The target is a YqgF/RNase H-like domain-containing protein from Selenomonadales. The site is centred on one exposed helix, with strands on one side and loops on the other, and the binder is an antibody Fv.

Target sequence: MRDLVIAIDPGREKCGIAVVHKQNGVLYKNIVSTSQLLEAVVLSSRHYQTSLVVLGSGTSSVKAREKLQAANPKLDVVIVDEYRTTDAARIRYWQENPPGGFKRFIPVTMLVPSVPVDDYAAVIIAEKYLYQVR

Starting Fv: VH: EVQLVESGGGLVQPDGSLRLSCAVSGYKNIDSSLWNWIRQTPGKGLEWVASVFGSVMEFYNPSVKGRITISRDGSKNTFYLQMNSLRAEDTAVYYCAKDGNVLQPQGFDVWGQGTLVTVSS VL: DIQLTQSPSSLSASVGDRVTITCRASKSLIFLGNNELNWYQQKPGRAPKLLIYAASTLQSGVPSRFSGSGSGTDFTLTISSLQPEDFATYYCQQDVTGPLTFGQGTKVEIK

Here is the predicted structure of the unmutated complex.
């Protein structure tokens, strides 16, 4: 059973990428330019020894899947629904980066991160795949 | 035409720190390739130390993780190796090297001439 | 980690001899359909020089007397007719996974 995945939150200009192990958690996360997505996936695949790629469904997902499969057909690309991944990513961001000062008194569901959270979205996508196996 | 030149080697005391530089010429955008540090000692031979791709992907040999950091500065066409908590076993010639092709590995096709790091007792 | 073991550790040969160096990997070096083993030559006081990549592909500018063969775990570097400038140490290296690893080297001495 595969317990280690490369998850991608595809975007027009930037992509979130995460490497997540079912038992060991998040091994890597970052935001990469869409123009370098294929290199980032290949380097991650080799370093972590997995060919399983979990791709979030969205407006950019068709192009990302085609690019990955055309360049390396031995990558196993699986599509996962992105329903509410952005909301979950924002919550996850604040859990790991608690607000300071006055913002401590505002519910985190009302706070918008000052930085992109595409890497956290990739983590959520990975976890949807890993923990919702049927 | 692609050339790499290491600098920053020298004598350092145990537990000391040292920063190595690799200046890249003949290559326009260093963020589009994978850059490496490899070191060589008589006892351990050639040992891969770390790699960097773009501003965001870094890979380390477990033997140096936590003590050594690779980084790059695209505006200076230079990448670096920051070495902390140095030990006698870190004494080596340090080479910087370029991957031939990130997507289909083709080995390290360009190397610098090396810089010697000596950790004295 | 993938260990690479070269044989022999050293050898002496005459100009004109055929020289064979082997590299054995502790795990298969096939990744995404390719044999990811490289060969380097290193002369004293100098950086390694890439000779062969992907087990058998000759790097540009490398003399045709050098060839590589093998697949999976067993690989061979061959020098078909040894020349005086081939005195060096030869290393195999795997590109399959981190940590990237090298063989211990084979020293070739010209008699």
């Amino acid at each position: 059973m595969r317990d280690l995945v490369i998850a991608i939150d595809p975007g027009r200009e930037k992509c979130g990428i995460a490497v997540v192990h079912k038992q060991n958690g998040v091994l890597y996360k970052n935001i990469v330019s869409t123009s370098q997505l294929l290199e980032a996936v290949v380097l991650s695949s080799r370093h972590y020894q997995t060919s399983l790629v979990v791709l979030g469904s969205g407006t950019s997902s068709v192009k990302a899947r085609e690019k990955l499969q055309a360049a390396n057909p031995k990558l196993d690309v699986v599509i996962v629904d992105e329903y509410r991944t952005t909301d979950a990513a924002r919550i996850r961001y604040w859990q790991e980066n608690p607000p300071g000062g006055f913002k401590r008194f505002i519910p985190v569901t009302m706070l918008v991160p000052s930085v992109p959270v595409d890497d956290y979205a990739a983590v959520i996508i990975a976890e949807k795949y890993l923990y919702q196996v049927r | 035409e692609v050339q790499l030149v290491e600098s920053g080697g020298g004598l350092v005391q145990p537990d000391g720190s040292l920063r190595l530089s690799c200046a890249v010429s003949g290559y326009k955008n260093i963020d589009s390739s994978l850059w490496n540090w490899i070191r060589q000692t008589p006892g351990k031979g050639l040992e891969w130390v770390a790699s960097v791709f773009g501003s965001v992907m870094e890979f380390y040999n477990p033997s140096v993780k936590g003590r050594i950091t690779i980084s790059r500065d695209g505006s200076k066409n230079t990448f670096y190796l920051q070495m902390n908590s140095l030990r006698a076993e870190d004494t080596a010639v340090y080479y910087c090297a370029k991957d031939g092709n990130v997507l289909q590995p083709q080995g390290f096709d360009v190397w610098g001439q090396g810089t010697l790091v000596t950790v004295s007792s | 980690d993938i260990q690479l073991t070269q044989s022999p550790s050293s050898l002496s040969a005459s100009v004109g001899d055929r020289v064979t160096i082997t590299c054995r990997a502790s795990k298969s070096l096939i990744f995404l359909g390719n044999n990811e083993l490289n060969w380097y030559q290193q002369k004293p006081g100098r950086a390694p020089k890439l000779l062969i990549y992907a087990a058998s592909t000759l790097q540009s500018g490398v003399p045709s007397r050098f060839s590589g063969s093998g697949s999976g775990t067993d690989f061979t570097l061959t020098i078909s007719s040894l020349q005086p400038e081939d005195f060096a140490t030869y290393y195999c290296q795997q590109d399959v996974t981190g940590p990237l690893t090298f063989g211990q080297g084979t020293k070739v001495e010209i008699k």

Every structure here is a model, and every gain, loss or tie in binding is a computational estimate rather than a measurement. Binder residues carry H: or L: for the heavy or light chain, while target residues have no prefix. Numbering is sequential along each chain and follows no antibody scheme. Each round was compared with the baseline, the best design up to that point.

## Round 1: H:Leu103 to Glu

H:Leu103, in CDR-H3, lay against Leu38, Glu39 and Val42 on the target helix. Under the edit to Glu, predicted affinity moved sharply downward, and the starting design stayed the baseline.

The variant could not be placed reliably on the target, so it had no contacts to interpret. A plausible reason is that a carboxylate suited neither the hydrophobic Leu38 and Val42 nor the like charge of Glu39.

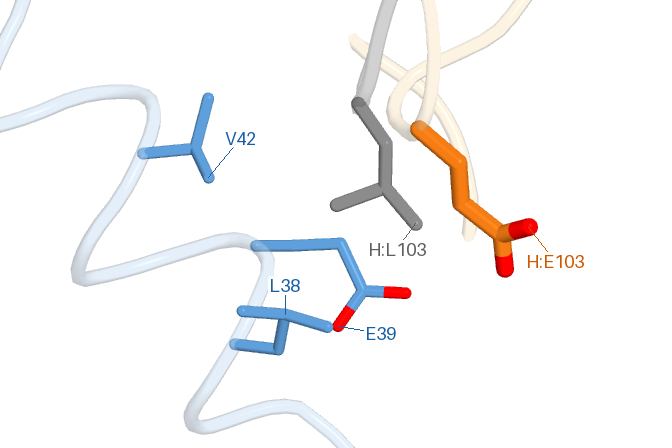
H:Leu103 to Glu, overlaid on the earlier pose near Leu38, Glu39 and Val42, with the old side chain in gray, the new one in orange and target residues in blue. The close-ups each come from a single predicted structure, whose polar contacts are dashed; only those that persist from model to model count as bonds in the text.

## Round 2: H:Leu103 to Asp and H:Pro105 to Ile

The same leucine became Asp, while nearby H:Pro105, which rested on Arg46, became Ile. In the model, this variant seemed to bind far less strongly than the baseline, and it was dropped.

Again no dependable pose emerged. Asp probably shared the charge problem of Glu, but removing the proline may also have loosened the loop, and the two effects could not be separated.

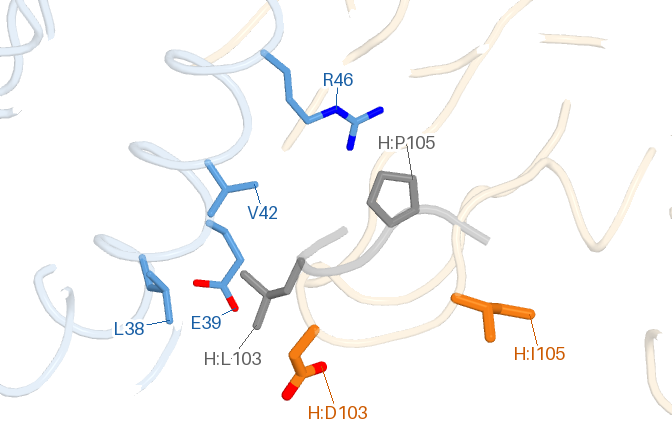
H:Leu103 to Asp and H:Pro105 to Ile, overlaid on the earlier pose beside Leu38, Glu39, Val42 and Arg46.

## Round 3: H:Ser55 to Asn

H:Ser55, in CDR-H2, had no consistent contact with the target. Predicted binding strength for the Asn variant was higher than for the baseline, so the edit was carried forward.

The new side chain only brushed Asn30 and Gln36. Meanwhile, H:Asp31 lost its backbone hydrogen bond to Gln36, and H:Val56 stopped packing against Asn30. These contacts did not explain the gain, though Asn may have suited the local loop shape.

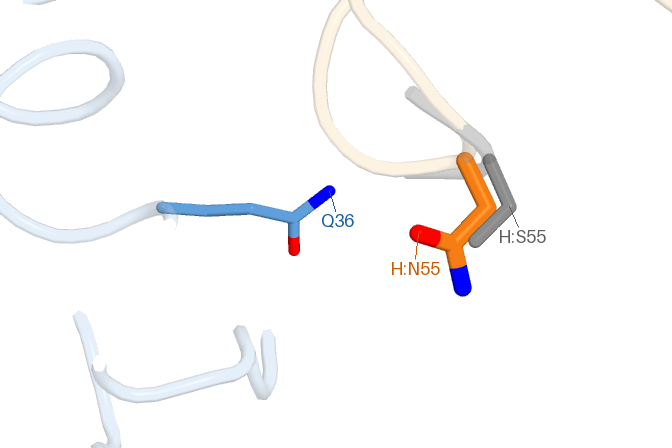
H:Ser55 to Asn, shown with the target's Gln36.

## Round 4: H:Val56 to Asn

H:Val56 made backbone hydrogen bonds to Tyr28 and Asn30 and packed against Val32, all on the target's strands. In our computational screen, the edit to Asn was predicted to weaken binding, so Val stayed.

Asn kept the backbone bond to Asn30 and added hydrogen bonds to that residue and to the Ile31 backbone, but it gave up Tyr28 and Val32. Neighbouring H:Met57 shifted from Leu43 and Ser44 onto Val32. Polar gains, including a salt bridge from L:Asp95 to Arg46, apparently did not repay the disturbed packing.

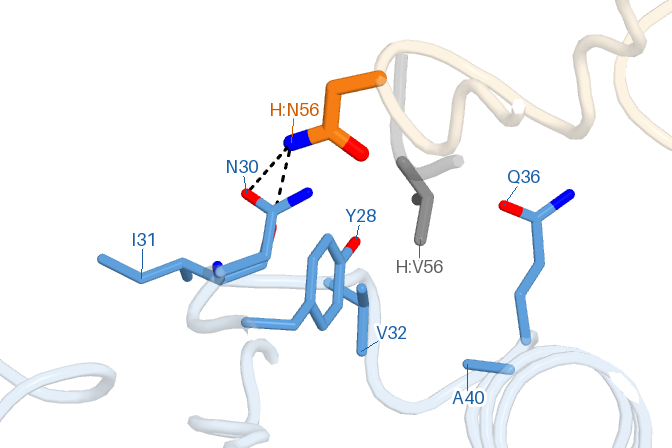
H:Val56 to Asn among Tyr28, Asn30, Ile31, Val32, Gln36 and Ala40.

## Round 5: H:Leu103 to Ala and L:Val96 to Ala

H:Leu103 still covered Leu38, Glu39 and Val42, and L:Val96, in CDR-L3, made a backbone hydrogen bond to Gln49. With both changed to Ala, predicted affinity moved upward, and this became the baseline.

H:Ala103 kept the Leu38 contact and gained a backbone hydrogen bond to Asn72. L:Ala96 kept its bond to Gln49, and L:Thr97 formed one there too, although the salt bridge from L:Glu36 to Arg46 disappeared. Smaller side chains may have let the loops settle better, but this round alone could not credit either edit. It did show that H:103 could do without a large side chain, which pointed to charge as the trouble with the acidic variants.

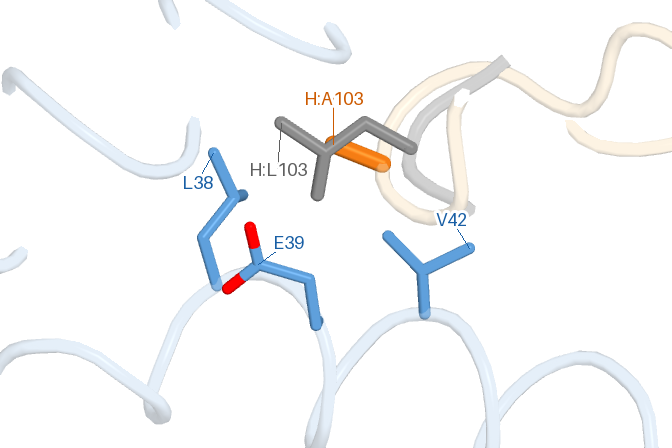
H:Leu103 to Ala beside Leu38, Glu39 and Val42.

## Round 6: L:Ala96 to Val

This edit restored Val at L:96, where Ala bonded to Gln49 through its backbone, and left H:Ala103 in place. The variant seemed, by prediction, to bind less strongly than the baseline, so Ala was retained.

Val made the same backbone bond, but L:Thr97 switched its hydrogen bond from Gln49 to the Arg46 backbone. The comparison showed that L:Ala96 contributed in its own right, perhaps because a branched side chain constrained how CDR-L3 sat.

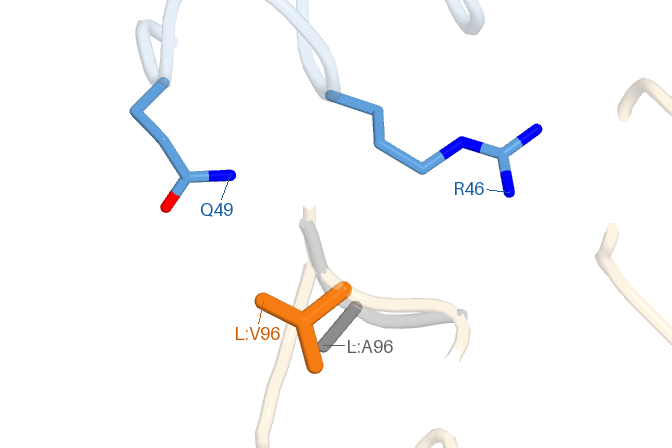
L:Ala96 to Val near Arg46 and Gln49.

## Round 7: L:Leu32 to Trp

L:Leu32, in CDR-L1, packed against Asn72, Lys74 and Leu75 in a target loop. Modelled binding strength for the Trp variant was about level with the baseline, and Leu was kept.

The indole spread across Leu38, Val41, Val42, Ser45, Ala71, Asn72 and Leu75 and hydrogen-bonded to Ser45. However, the bonds from H:Ala103 to Asn72, H:Gln104 to Ala71 and L:Ala96 to Gln49 were lost. There was room for a large ring, but its extra packing may have been offset by shifts in the other loops.

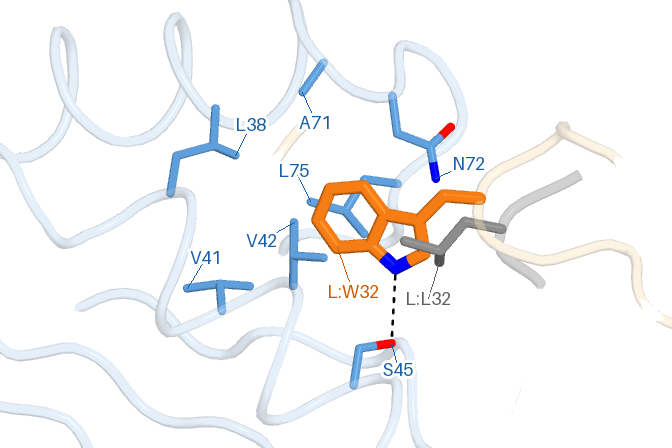
L:Leu32 to Trp with Leu38, Val41, Val42, Ser45, Ala71, Asn72 and Leu75.

## Round 8: H:Phe53 to His

H:Phe53, in CDR-H2, lay across Gln36, Glu39, Ala40 and Leu43. In our screen, the edit to His was predicted to weaken binding greatly, and it was discarded.

His reached only Glu39 and Leu43, and the backbone bonds from H:Val56 to Tyr28 and H:Ala103 to Asn72 were lost. The smaller, more polar ring probably covered the hydrophobic face around Ala40 and Leu43 poorly.

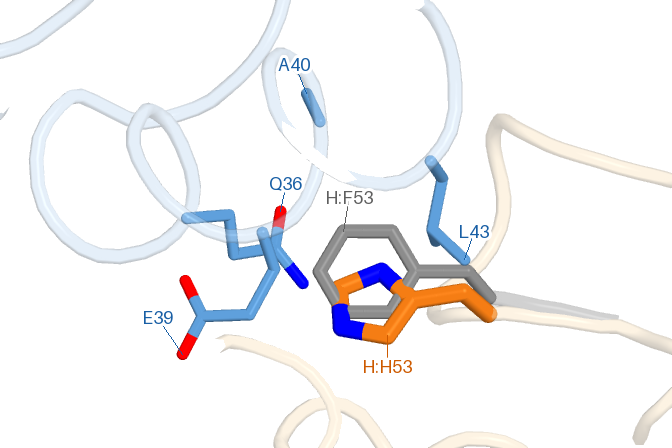
H:Phe53 to His against Gln36, Glu39, Ala40 and Leu43.

## Round 9: H:Ser32 to Gly

H:Ser32, in CDR-H1, only grazed Glu39. Under the edit to Gly, predicted affinity hardly moved, and the baseline stood.

Gly made no lasting target contact. Elsewhere, H:Trp48 met His47 and L:Gly98 made a backbone bond with Arg46, while H:Ala103 lost its bond to Asn72. The serine side chain had probably contributed little.

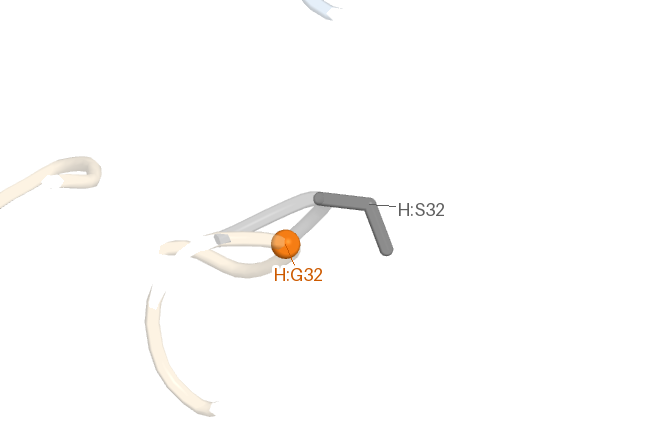
H:Ser32 to Gly, with no target residue close enough to be drawn.

## Round 10: H:Asp31 to Asn and H:Phe59 to Gly

H:Asp31 made only slight contact with Gln36, and H:Phe59 packed against Leu43 and His47. The variant with Asn and Gly at these positions seemed in the model to bind much less strongly than the baseline, so neither edit was kept.

H:Asn31 grazed Gln36 as before, whereas H:Gly59 lost steady contact altogether. H:Val56 also came off Asn30, and H:Met57 off Tyr28. Removing the aromatic ring was the likelier cause, although neither edit was tested alone.

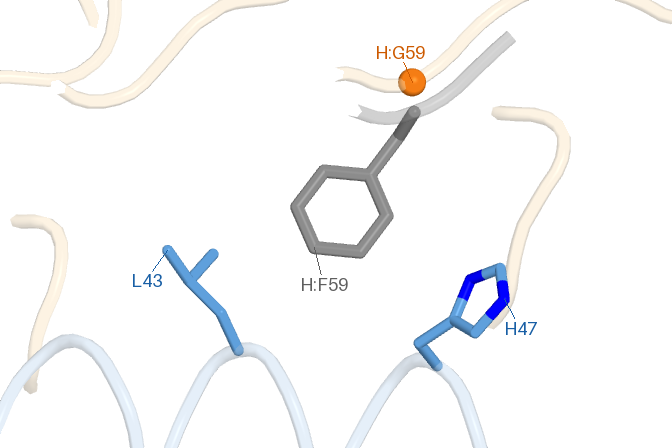
H:Phe59 to Gly beside Leu43 and His47.

## Round 11: L:Leu32 to Val

This edit shortened the leucine that rested on Asn72, Lys74 and Leu75. Predicted binding strength for the Val variant was far lower than for the baseline, and Leu remained.

Val touched only Lys74, and a new contact between L:Phe31 and Gln49 did not compensate. Since Leu and Trp both reached Asn72 and Leu75, Val was probably too short to fill this space.

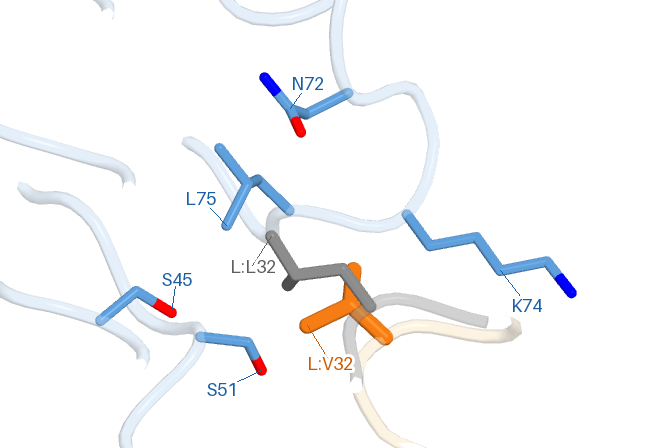
L:Leu32 to Val near Ser45, Ser51, Asn72, Lys74 and Leu75.

## Round 12: L:Thr97 to Ser

L:Thr97, in CDR-L3, both packed against Gln49 and hydrogen-bonded to it. The edit to Ser was predicted to leave binding essentially unchanged, and it was not adopted.

Ser made only glancing contact with Arg46 and Gln49. The threonine's hydrogen bond therefore looked dispensable, so its loss was unlikely to be the whole explanation for round 6.

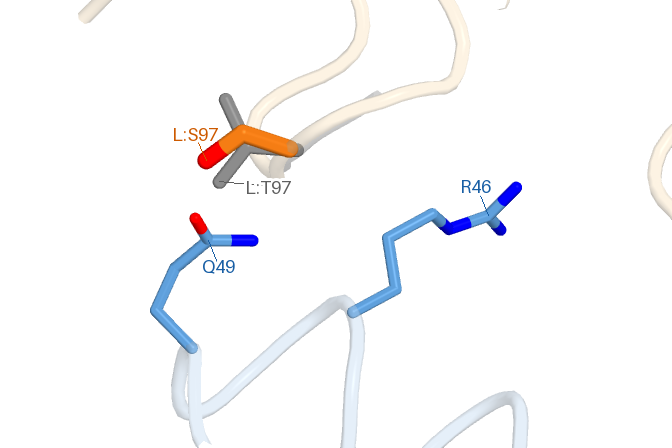
L:Thr97 to Ser next to Arg46 and Gln49.

## Round 13: L:Leu32 to Asp

Here an acidic side chain replaced the leucine lying on Asn72, Lys74 and Leu75. Under this edit, computed affinity moved steeply downward, leaving the baseline as it was.

Asp packed against Lys74 and hydrogen-bonded to its backbone, and L:Glu36 regained its salt bridge to Arg46. Like Val, though, Asp lost Asn72 and Leu75. Hydrophobic reach seemed to matter more here than placing a negative charge near the lysine.

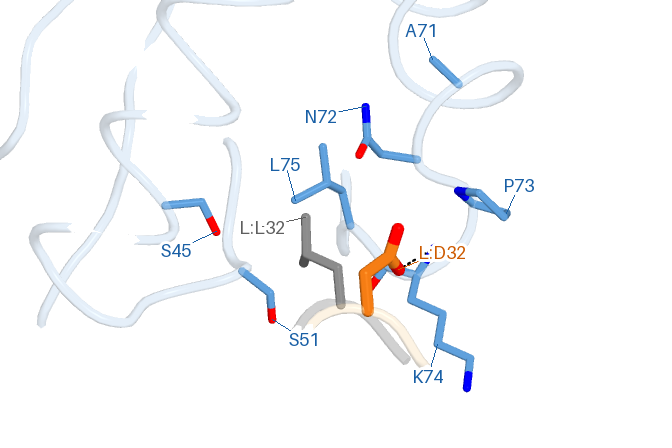
L:Leu32 to Asp with Ser45, Ser51, Ala71, Asn72, Pro73, Lys74 and Leu75.

## Round 14: L:Gly98 to Asn

L:Gly98, in CDR-L3, only skimmed Arg46. The Asn variant seemed, in the prediction, to bind more strongly than the baseline, and it took its place.

Asn hydrogen-bonded to Arg46 and His47 and also packed against His47, with no contacts lost elsewhere. The amide probably helped by engaging polar partners that glycine had left unused.

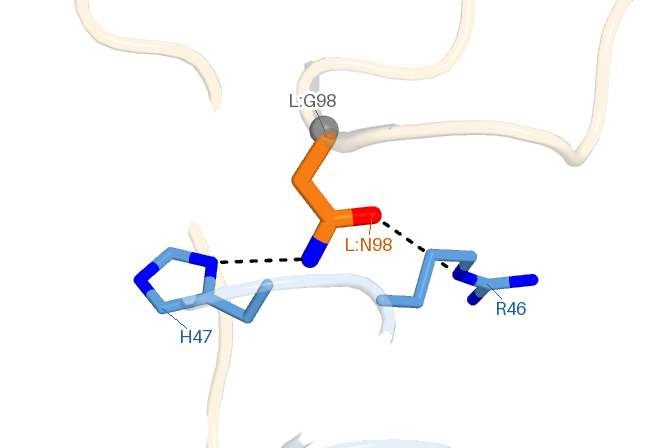
L:Gly98 to Asn beside Arg46 and His47.

## The best design and what the target wants

The best design carried H:Ser55 to Asn, H:Leu103 to Ala, L:Val96 to Ala and L:Gly98 to Asn. It was predicted to bind far better than the starting Fv, and its interface was modelled with confidence.

Final Fv: VH: EVQLVESGGGLVQPDGSLRLSCAVSGYKNIDSSLWNWIRQTPGKGLEWVASVFGNVMEFYNPSVKGRITISRDGSKNTFYLQMNSLRAEDTAVYYCAKDGNVAQPQGFDVWGQGTLVTVSS VL: DIQLTQSPSSLSASVGDRVTITCRASKSLIFLGNNELNWYQQKPGRAPKLLIYAASTLQSGVPSRFSGSGSGTDFTLTISSLQPEDFATYYCQQDATNPLTFGQGTKVEIK

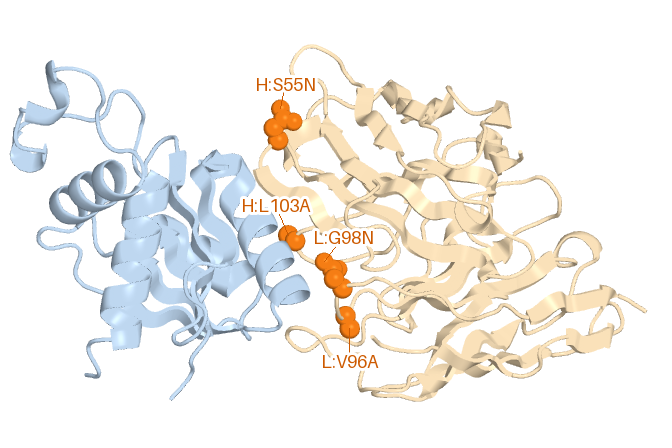
The whole final complex, with the target in pale blue, the binder in pale orange and side chains that differ from the start as orange spheres.

The predictions favor hydrophobic cover over the helix face around Ala40 and Leu43, supplied by H:Phe53, H:Met57 and probably H:Phe59, with H:Val56 packing on the adjacent strand. They also favor a large hydrophobic side chain at L:32 that reaches Asn72 and Leu75, where Leu sufficed and Trp gave no further gain.

Around this core, they favor Ala at L:96, an Asn at L:98 that can bond to Arg46 and His47, and, for less clear reasons, Asn at H:55. H:103 accepted both Leu and Ala, while H:32 and L:97 tolerated smaller side chains.

They argue against acidic residues at H:103 beside Glu39, short side chains at L:32, and polar replacements at H:53 or H:56. New hydrogen bonds tended to pay off only when the existing packing survived.